A binder for this site on thiamine phosphate synthase from Kordiimonadales faced a mixed chemical problem. Hydrophobic side chains lay among charged residues and loops with exposed backbone, so covering the greasy surface also meant finding partners for polar groups that would otherwise bond to water.

The target sequence: MVKPFTPVRHQICRRAGVCVAVYIADRGRGADPLSIIRHLPAGAFVLYRDYDAVDRAAYARGLASACRKRHLPLIVAGDARLARAVKADGLHLPEYQLYRRPASWRGLLTAATHSRRALHFARLRGVDLALVSPVFETRSHPGARTLGVHRLARLVRGAGVRFAALGGVKKANAGRLRGLPLAAIAMMDGWN

The starting binder, a 117-residue nanobody: QVQLAESGGGLVQPGGSLRLSCSASGGTFRITVMGWYRQAPGKQRELVASILVLFGGITNYADSVKGRFTISRDNVEKRVYLEMNNLKPEDTAVYYCNARTSGGEYWGQGTQVTVSS

A model of the two together, with the target as the first chain:
């Protein structure tokens, strides 16, 4: 069944000039995803990472149920079997999986990318949306090397794959992204 | 199981236009991408255009058709269209509708497009 697209109505999306947004759900990096999902704007995508969780499969089932109740699309990272088992809409490839044999996945496909080489492989693997990070500084990693708008623009130029900006995107800096041909933004925080 | 129904193929002169239509029904998995592929005799099937129906209808085109072909969707009728303008003999192929889901990939039976004087 094909459902109509719902543009995400969120201040950060408006400032960045996009109507597609991805919530990065990871219990190791922030608030409980089940709590955040209650407040996500309609149409937001949920990308479940949580790679090291001992209860990953059980939590993914609960998260998938919550996403279905809210009619939010779900992307599961790193594990095509788990993604299929919870009837996720998409699979997300961490960067190292981008360089391996392609998954047999046919749903929505996203990938983490941190270099021009990764973007090239994302194109070759048929990735629908490349998450490019880190764009801005975060409180979790102060002083870490980031792209900024200028380097992001150079990195994605001519890459031939749609991309989302990830890393430190918030109200104060989202407007700086407006001139870029980005398809989406991705955020771990800032949904409250 | 997703079922795809195509229409709109035919014979047209170079420089002419055609509009292909594809409707989707059935299935237990949400369709995430729809698109059009084509296969000319003796060649491999190639992507022509796709639309990410979950990502606000973000589109993608093969380089050979950019500026001439437009993929679009009708949210109410759950259809996708391929509007083909300025057709060239090289566009002659069987055109297939495609739908991607996490449960599998589905194809229409194909519709012939022939560009010939």
């Amino acid at each position: 069944m094909v459902k109509p697209f719902t543009p995400v109505r969120h201040q950060i999306c408006r400032r960045a000039g996009v109507c597609v947004a991805v919530y990065i759900a990871d219990r190791g990096r922030g608030a409980d995803p089940l709590s955040i999902i209650r407040h996500l704007p309609a149409g937001a995508f949920v990308l479940y990472r949580d790679y090291d969780a001992v209860d990953r499969a059980a939590y993914a089932r609960g998260l998938a149920s919550a996403c279905r109740k809210r009619h939010l699309p779900l992307i599961v990272a790193g594990d095509a079997r788990l993604a299929r088992a919870v009837k996720a809409d998409g699979l997300h490839l961490p960067e190292y999986q981008l360089y391996r044999r392609p998954a047999s996945w046919r749903g929505l496909l996203t990938a983490a990318t941190h270099s021009r080489r990764a973007l090239h492989f994302a194109r070759l693997r048929g990735v629908d949306l490349a998450l490019v990070s880190p764009v801005f500084e975060t409180r979790s990693h102060p002083g870490a090397r980031t792209l900024g708008v200028h380097r992001l623009a150079r990195l994605v130029r001519g890459a031939g794959v749609r991309f989302a900006a990830l890393g430190g995107v918030k109200k104060a800096n989202a407007g700086r992204l407006r001139g870029l041909p980005l398809a989406a933004i991705a955020m771990m925080d800032g949904w409250n | 199981q997703v079922q795809l129904a195509e229409s709109g193929g035919g014979l047209v002169q170079p420089g002419g236009s055609l509009r292909l239509s594809c409707s989707a029904s059935g299935g237990t998995f949400r369709i995430t991408v729809m698109g059009w592929y084509r296969q000319a005799p003796g060649k491999q099937r190639e992507l022509v255009a796709s639309i990410l129906v979950l990502f606000g209808g973000i589109t993608n085109y093969a380089d050979s058709v950019k500026g001439r072909f437009t993929i679009s969707r009708d949210n109410v009728e759950k259809r996708v269209y391929l509007e083909m303008n300025n057709l060239k003999p090289e566009d002659t192929a069987v055109y297939y509708c495609n739908a991607r889901t996490s449960g599998g990939e589905y194809w229409g039976q194909g519709t012939q497009v022939t560009v010939s004087s």

Numbering runs sequentially along each chain, without an antibody scheme. All structures and effects here were computed: a prediction, not an assay, decided each label.

At the start, the binder's CDR2 loop covered the target's Val20, Phe45, Leu108 and Leu129. Salt bridges joined CDR1 Arg30 to target Asp89, and CDR3 Arg100 and Glu105 to target Asp128 and Arg106, respectively. Each round made replacements in the best design so far, called the template.

Round 1 tried I31D+G56S, and the predicted annotation was strongly affinity-reducing. In CDR1, Ile31 had rested against target Val2, while Gly56 in CDR2 had grazed target Phe5 and Val20. The variant could not be placed reliably. A charge beside valine or a side chain where glycine had fitted could each have been costly, and the starting design remained the template.

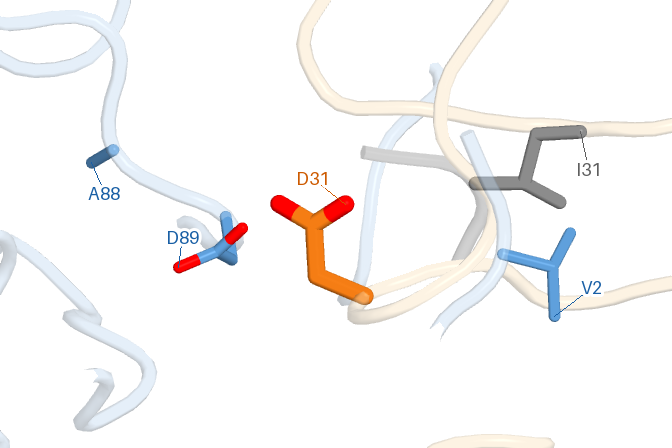
I31D overlaid on the template's pose near target Val2, Ala88 and Asp89, with the old side chain gray, the new one orange and target residues blue. Each close-up shows one of several predicted models, with close polar atoms joined by dashes; the discussion ignores those that don't recur across predictions.

In round 2, predicted binding with S102M+G104Q worsened sharply. In CDR3, Ser102 had hydrogen-bonded to the backbone of target Ala88 and leaned on target Trp105, while Gly104 had brushed target Arg106. Methionine lacks serine's hydroxyl and both replacements added bulk, but with no dependable pose, neither could be singled out.

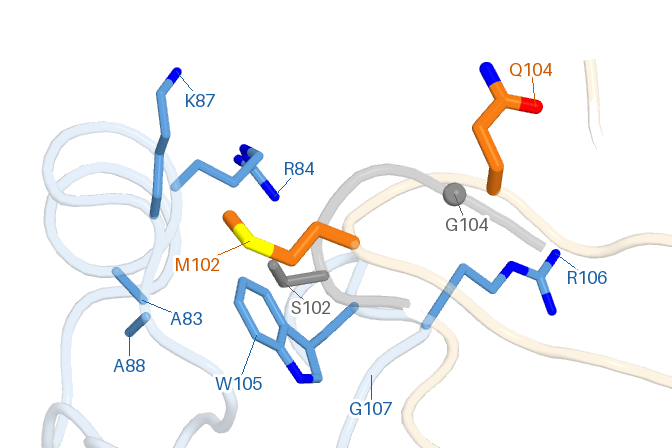
S102M+G104Q among target Arg84, Ala88, Trp105 and Arg106.

T59D+G104R weakened modelled binding in round 3. CDR2 Thr59 had bonded through its backbone to target Arg162, and CDR3 Gly104 had lain at the edge of target Arg106. An arginine there may have met a like charge, although the variant's placement was too uncertain to tell.

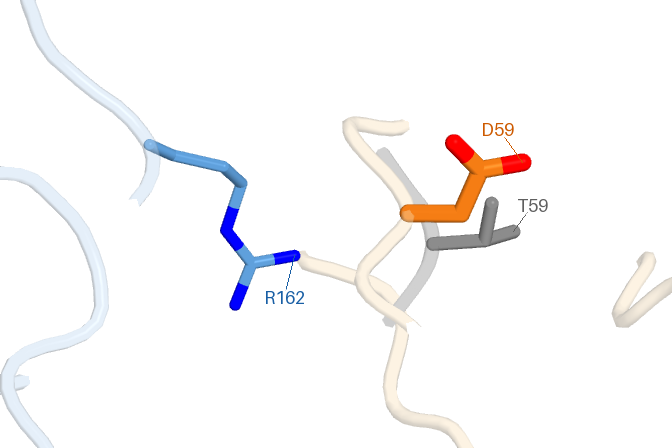
T59D beside target Arg162.

Round 4 brought F29P+F55S, computed to be affinity-enhancing. CDR1 Phe29 had touched target Lys87, whereas proline found no lasting partner. CDR2 Phe55 had spanned target Val20, Phe45, Leu108 and Leu129, and serine kept only Phe45. The binder's Ser102 lost its bond to target Ala88, but framework Arg73 gained contact with target Phe5 and a hydrogen bond to the backbone of target Lys3. Removing a large ring may have let the nanobody settle differently, though neither replacement was tested alone. Both entered the template.

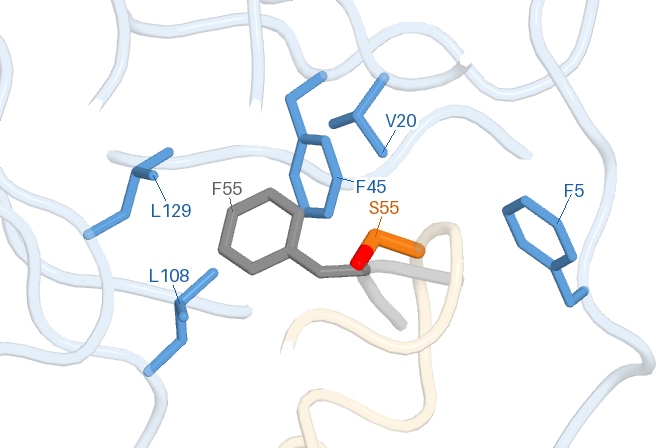
F55S near target Phe5, Val20, Phe45, Leu108 and Leu129.

Predicted binding with S55D fell steeply in round 5. This CDR2 residue traded target Phe45 for Gly43, while the binder's Val53 left target Val2 and its Arg73 lost the bond to target Lys3. A carboxylate is expensive to strip of water, which probably made it a poor fit beside the hydrophobic patch.

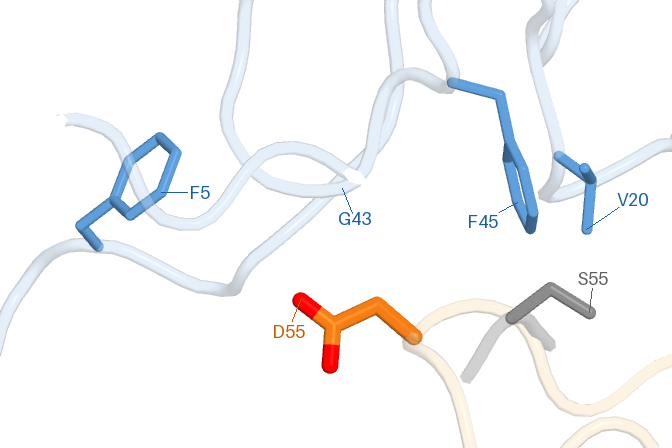
S55D with target Phe5, Val20, Gly43 and Phe45.

In round 6, S55T had essentially no effect on computed binding. Threonine kept serine's contact with target Phe45, added Phe5 and Gly43, and hydrogen-bonded to the Gly43 backbone. The binder's Ser102 regained its bond to target Ala88, while its Val53 lost target Val2. Either small hydroxyl residue seemed acceptable, but the extra contacts brought no clear advantage, so serine stayed.

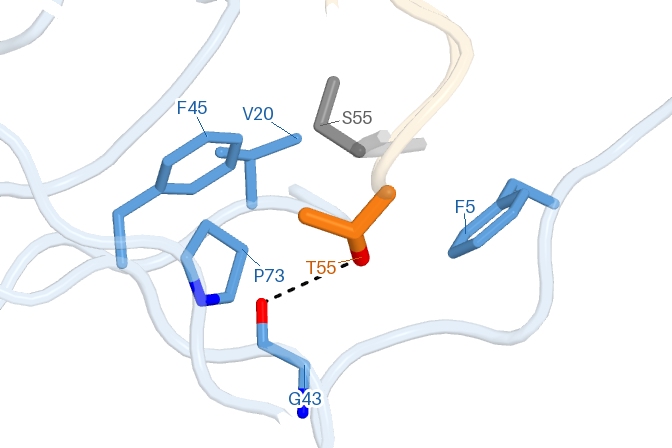
S55T among target Phe5, Gly43, Phe45 and Pro73.

For P29F+G57D in round 7, the prediction was affinity-enhancing. The restored CDR1 Phe29 met target Lys87 again. In CDR2, Gly57 had skimmed target Phe5, and aspartate instead made glancing contact with target Val20 and Arg162, perhaps with some attraction to the arginine. The binder's Ser102 gained hydrogen bonds to target Arg84 and Ala88, while its Val53 contact with target Val2 and its Arg73 bond to target Lys3 disappeared. The credit could not be divided, and the pair was carried forward.

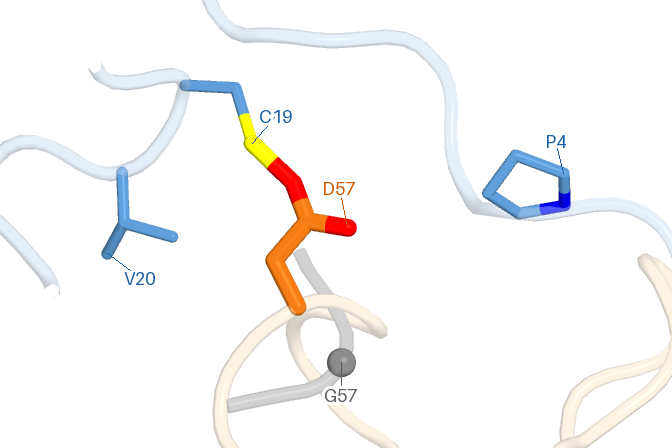
G57D near target Pro4, Cys19 and Val20.

Modelled binding with L52I improved in round 8. In the template, CDR2 Leu52 lay against target Phe45 and Leu108. Isoleucine kept Leu108 and exchanged Phe45 for Asp128, while the binder's Asp57 settled onto target Phe5. The two side chains are equal in size, but isoleucine branches closer to the backbone, so the benefit probably came from shape. Ile52 joined the template.

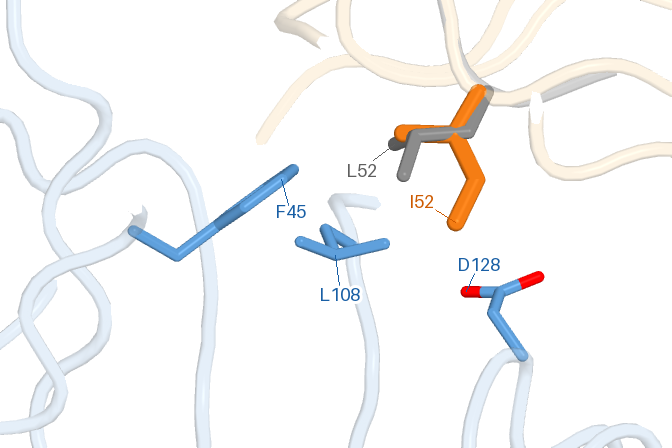
L52I beside target Phe45, Leu108 and Asp128.

R100Q+S102H greatly weakened predicted binding in round 9. CDR3 Arg100 had formed a salt bridge with target Asp128 and hydrogen bonds to the backbone of target Arg106 and Gly107. Nearby Ser102 had bonded to target Arg84 and Ala88 while touching Trp105. No trustworthy pose emerged. Glutamine cannot supply the positive charge, and histidine may have been too large for serine's place, so either could explain the loss.

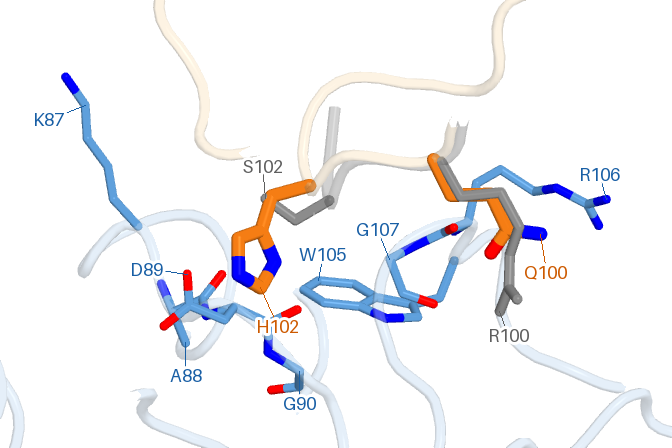
R100Q+S102H superimposed on the template's pose near target Ala88, Trp105, Arg106 and Gly107.

Round 10 tested F29Y+L54S, which the computation labelled strongly affinity-reducing. CDR1 Phe29 by then only brushed target Lys87, whereas CDR2 Leu54 nestled against target Phe45, Pro73 and Asp89. Losing leucine's nonpolar surface seemed the likelier cause, but the variant had no reliable placement, and tyrosine could not be cleared.

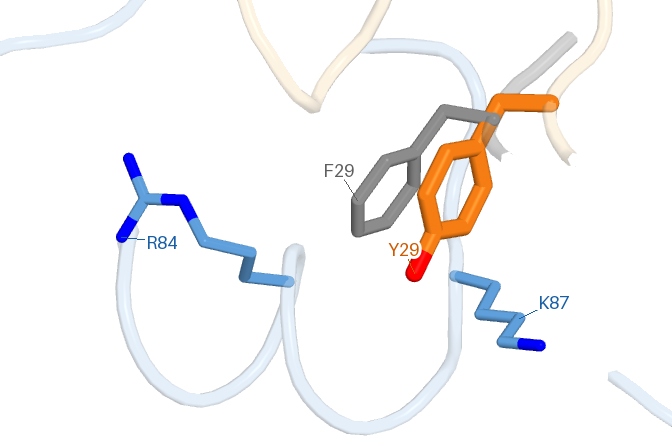
F29Y overlaid on the template's pose beside target Arg84 and Lys87.

In round 11, expected binding with L54T+S55K became much worse. In CDR2, Thr54 retained target Phe45 but gave up leucine's contacts with Pro73 and Asp89. Ser55 in this template had hydrogen-bonded to the backbone of target Thr6 and Gly43 and touched Phae45; lysine merely rested on Gly43. The nanobody shifted, bringing its Asn60 against target Arg162 and breaking its Arg100 bond to target Arg106. A shorter residue at 54 and a long, charged one at 55 apparently spoiled the fit.

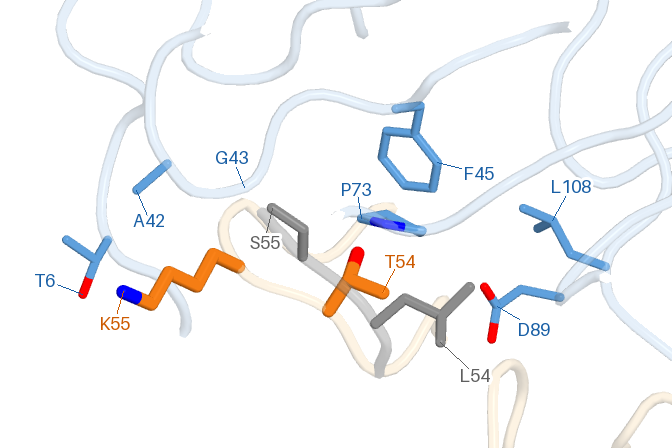
L54T+S55K among target Thr6, Gly43, Phe45, Pro73 and Asp89.

V33I+S102T severely weakened computed binding in round 12. CDR1 residue 33 moved from target Leu108 to Asp128, and CDR3 residue 102 exchanged target Arg84, Ala88 and Trp105 for contact with Asp89. The binder's Thr32, Arg100 and Thr101 also lost hydrogen bonds to the target backbone at Leu108, Arg106 and Gly107, respectively. Each replacement added just one carbon, suggesting that this region had little room to spare.

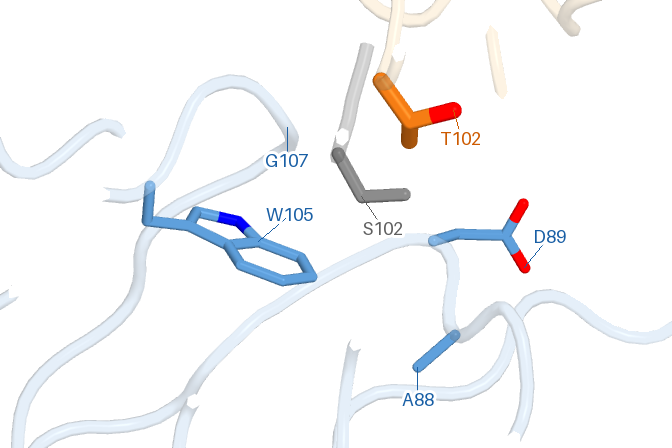
S102T near target Ala88, Asp89, Trp105 and Gly107.

The predicted annotation for L54F+D57K in round 13 was affinity-reducing. In CDR2, Phe54 met the same target residues as leucine had, Phe45, Pro73 and Asp89, while Lys57 kept target Phe5 and added Cys19. Framework Lys78 reached target Val2, but the binder's Ser55 lost both its contact and its hydrogen bond with target Gly43. The larger ring may have displaced its neighbor, or the charge reversal may have been unfavorable near target Arg162.

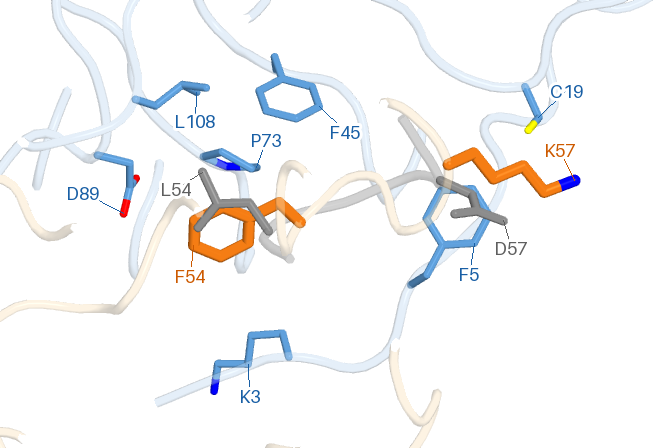
L54F+D57K with target Phe5, Cys19, Phe45, Pro73 and Asp89.

Modelled binding with D57S held about level in round 14. Serine sat against target Phe5 just as aspartate had, suggesting that this CDR2 position did not need a negative charge. The template kept Asp57.

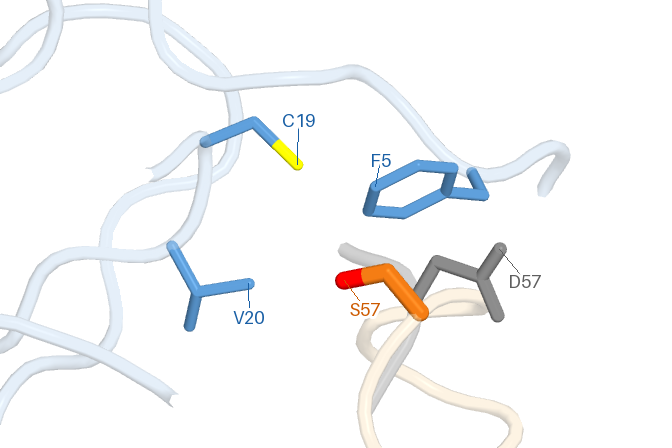
D57S beside target Phe5, Cys19 and Val20.

In round 15, T28W weakened predicted binding drastically. CDR1 Thr28 had made no consistent contact with the target, and the tryptophan variant could not be positioned with confidence. The contacts did not explain the loss, although the bulky ring may have altered the loop's shape.

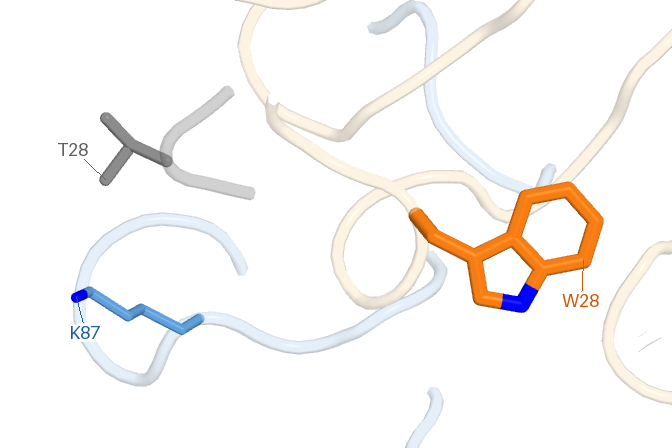
T28W superimposed on the template's pose near target Lys87.

The best design overall came from round 8 and carried L52I+F55S+G57D, all in CDR2. It had a confidently modelled interface and was predicted to bind far better than the starting nanobody.

Its sequence: QVQLAESGGGLVQPGGSLRLSCSASGGTFRITVMGWYRQAPGKQRELVASIIVLSGDITNYADSVKGRFTISRDNVEKRVYLEMNNLKPEDTAVYYCNARTSGGEYWGQGTQVTVSS

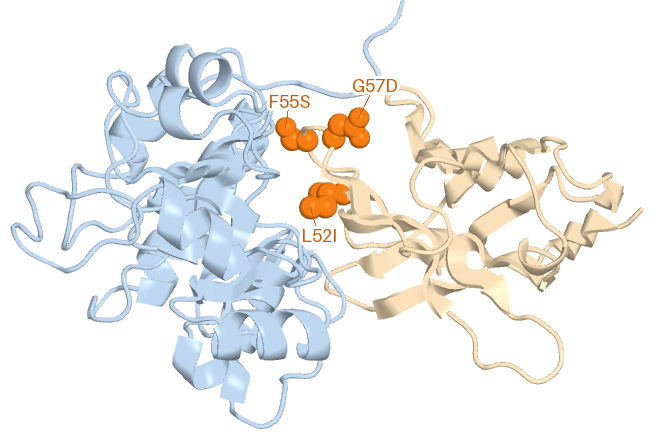
The whole final complex, with the target pale blue, the binder pale orange and the side chains of L52I+F55S+G57D as orange spheres.

For this target, the predictions favored a CDR2 with aliphatic side chains over the hydrophobic patch: Ile52 on target Leu108, Leu54 on target Phe45 and Pro73, and Ile58 on target Val20 and Leu129. Binder position 55 suited a small hydroxyl residue, serine or threonine, within reach of the target's Gly43 backbone, while position 57 accepted aspartate or serine.

Around that patch, the favored design kept salt bridges from its Arg30, Arg100 and Glu105 to target Asp89, Asp128 and Arg106, along with hydrogen bonds from its Thr32, Arg100, Thr101 and Ser102 to the target backbone. None of those binder positions was varied alone. The predictions argued most directly against aspartate at 55 and tryptophan at 28. With less certainty, since the replacements came in pairs, they also discouraged replacing Leu54 or Arg100 and enlarging Ser102 or Gly104.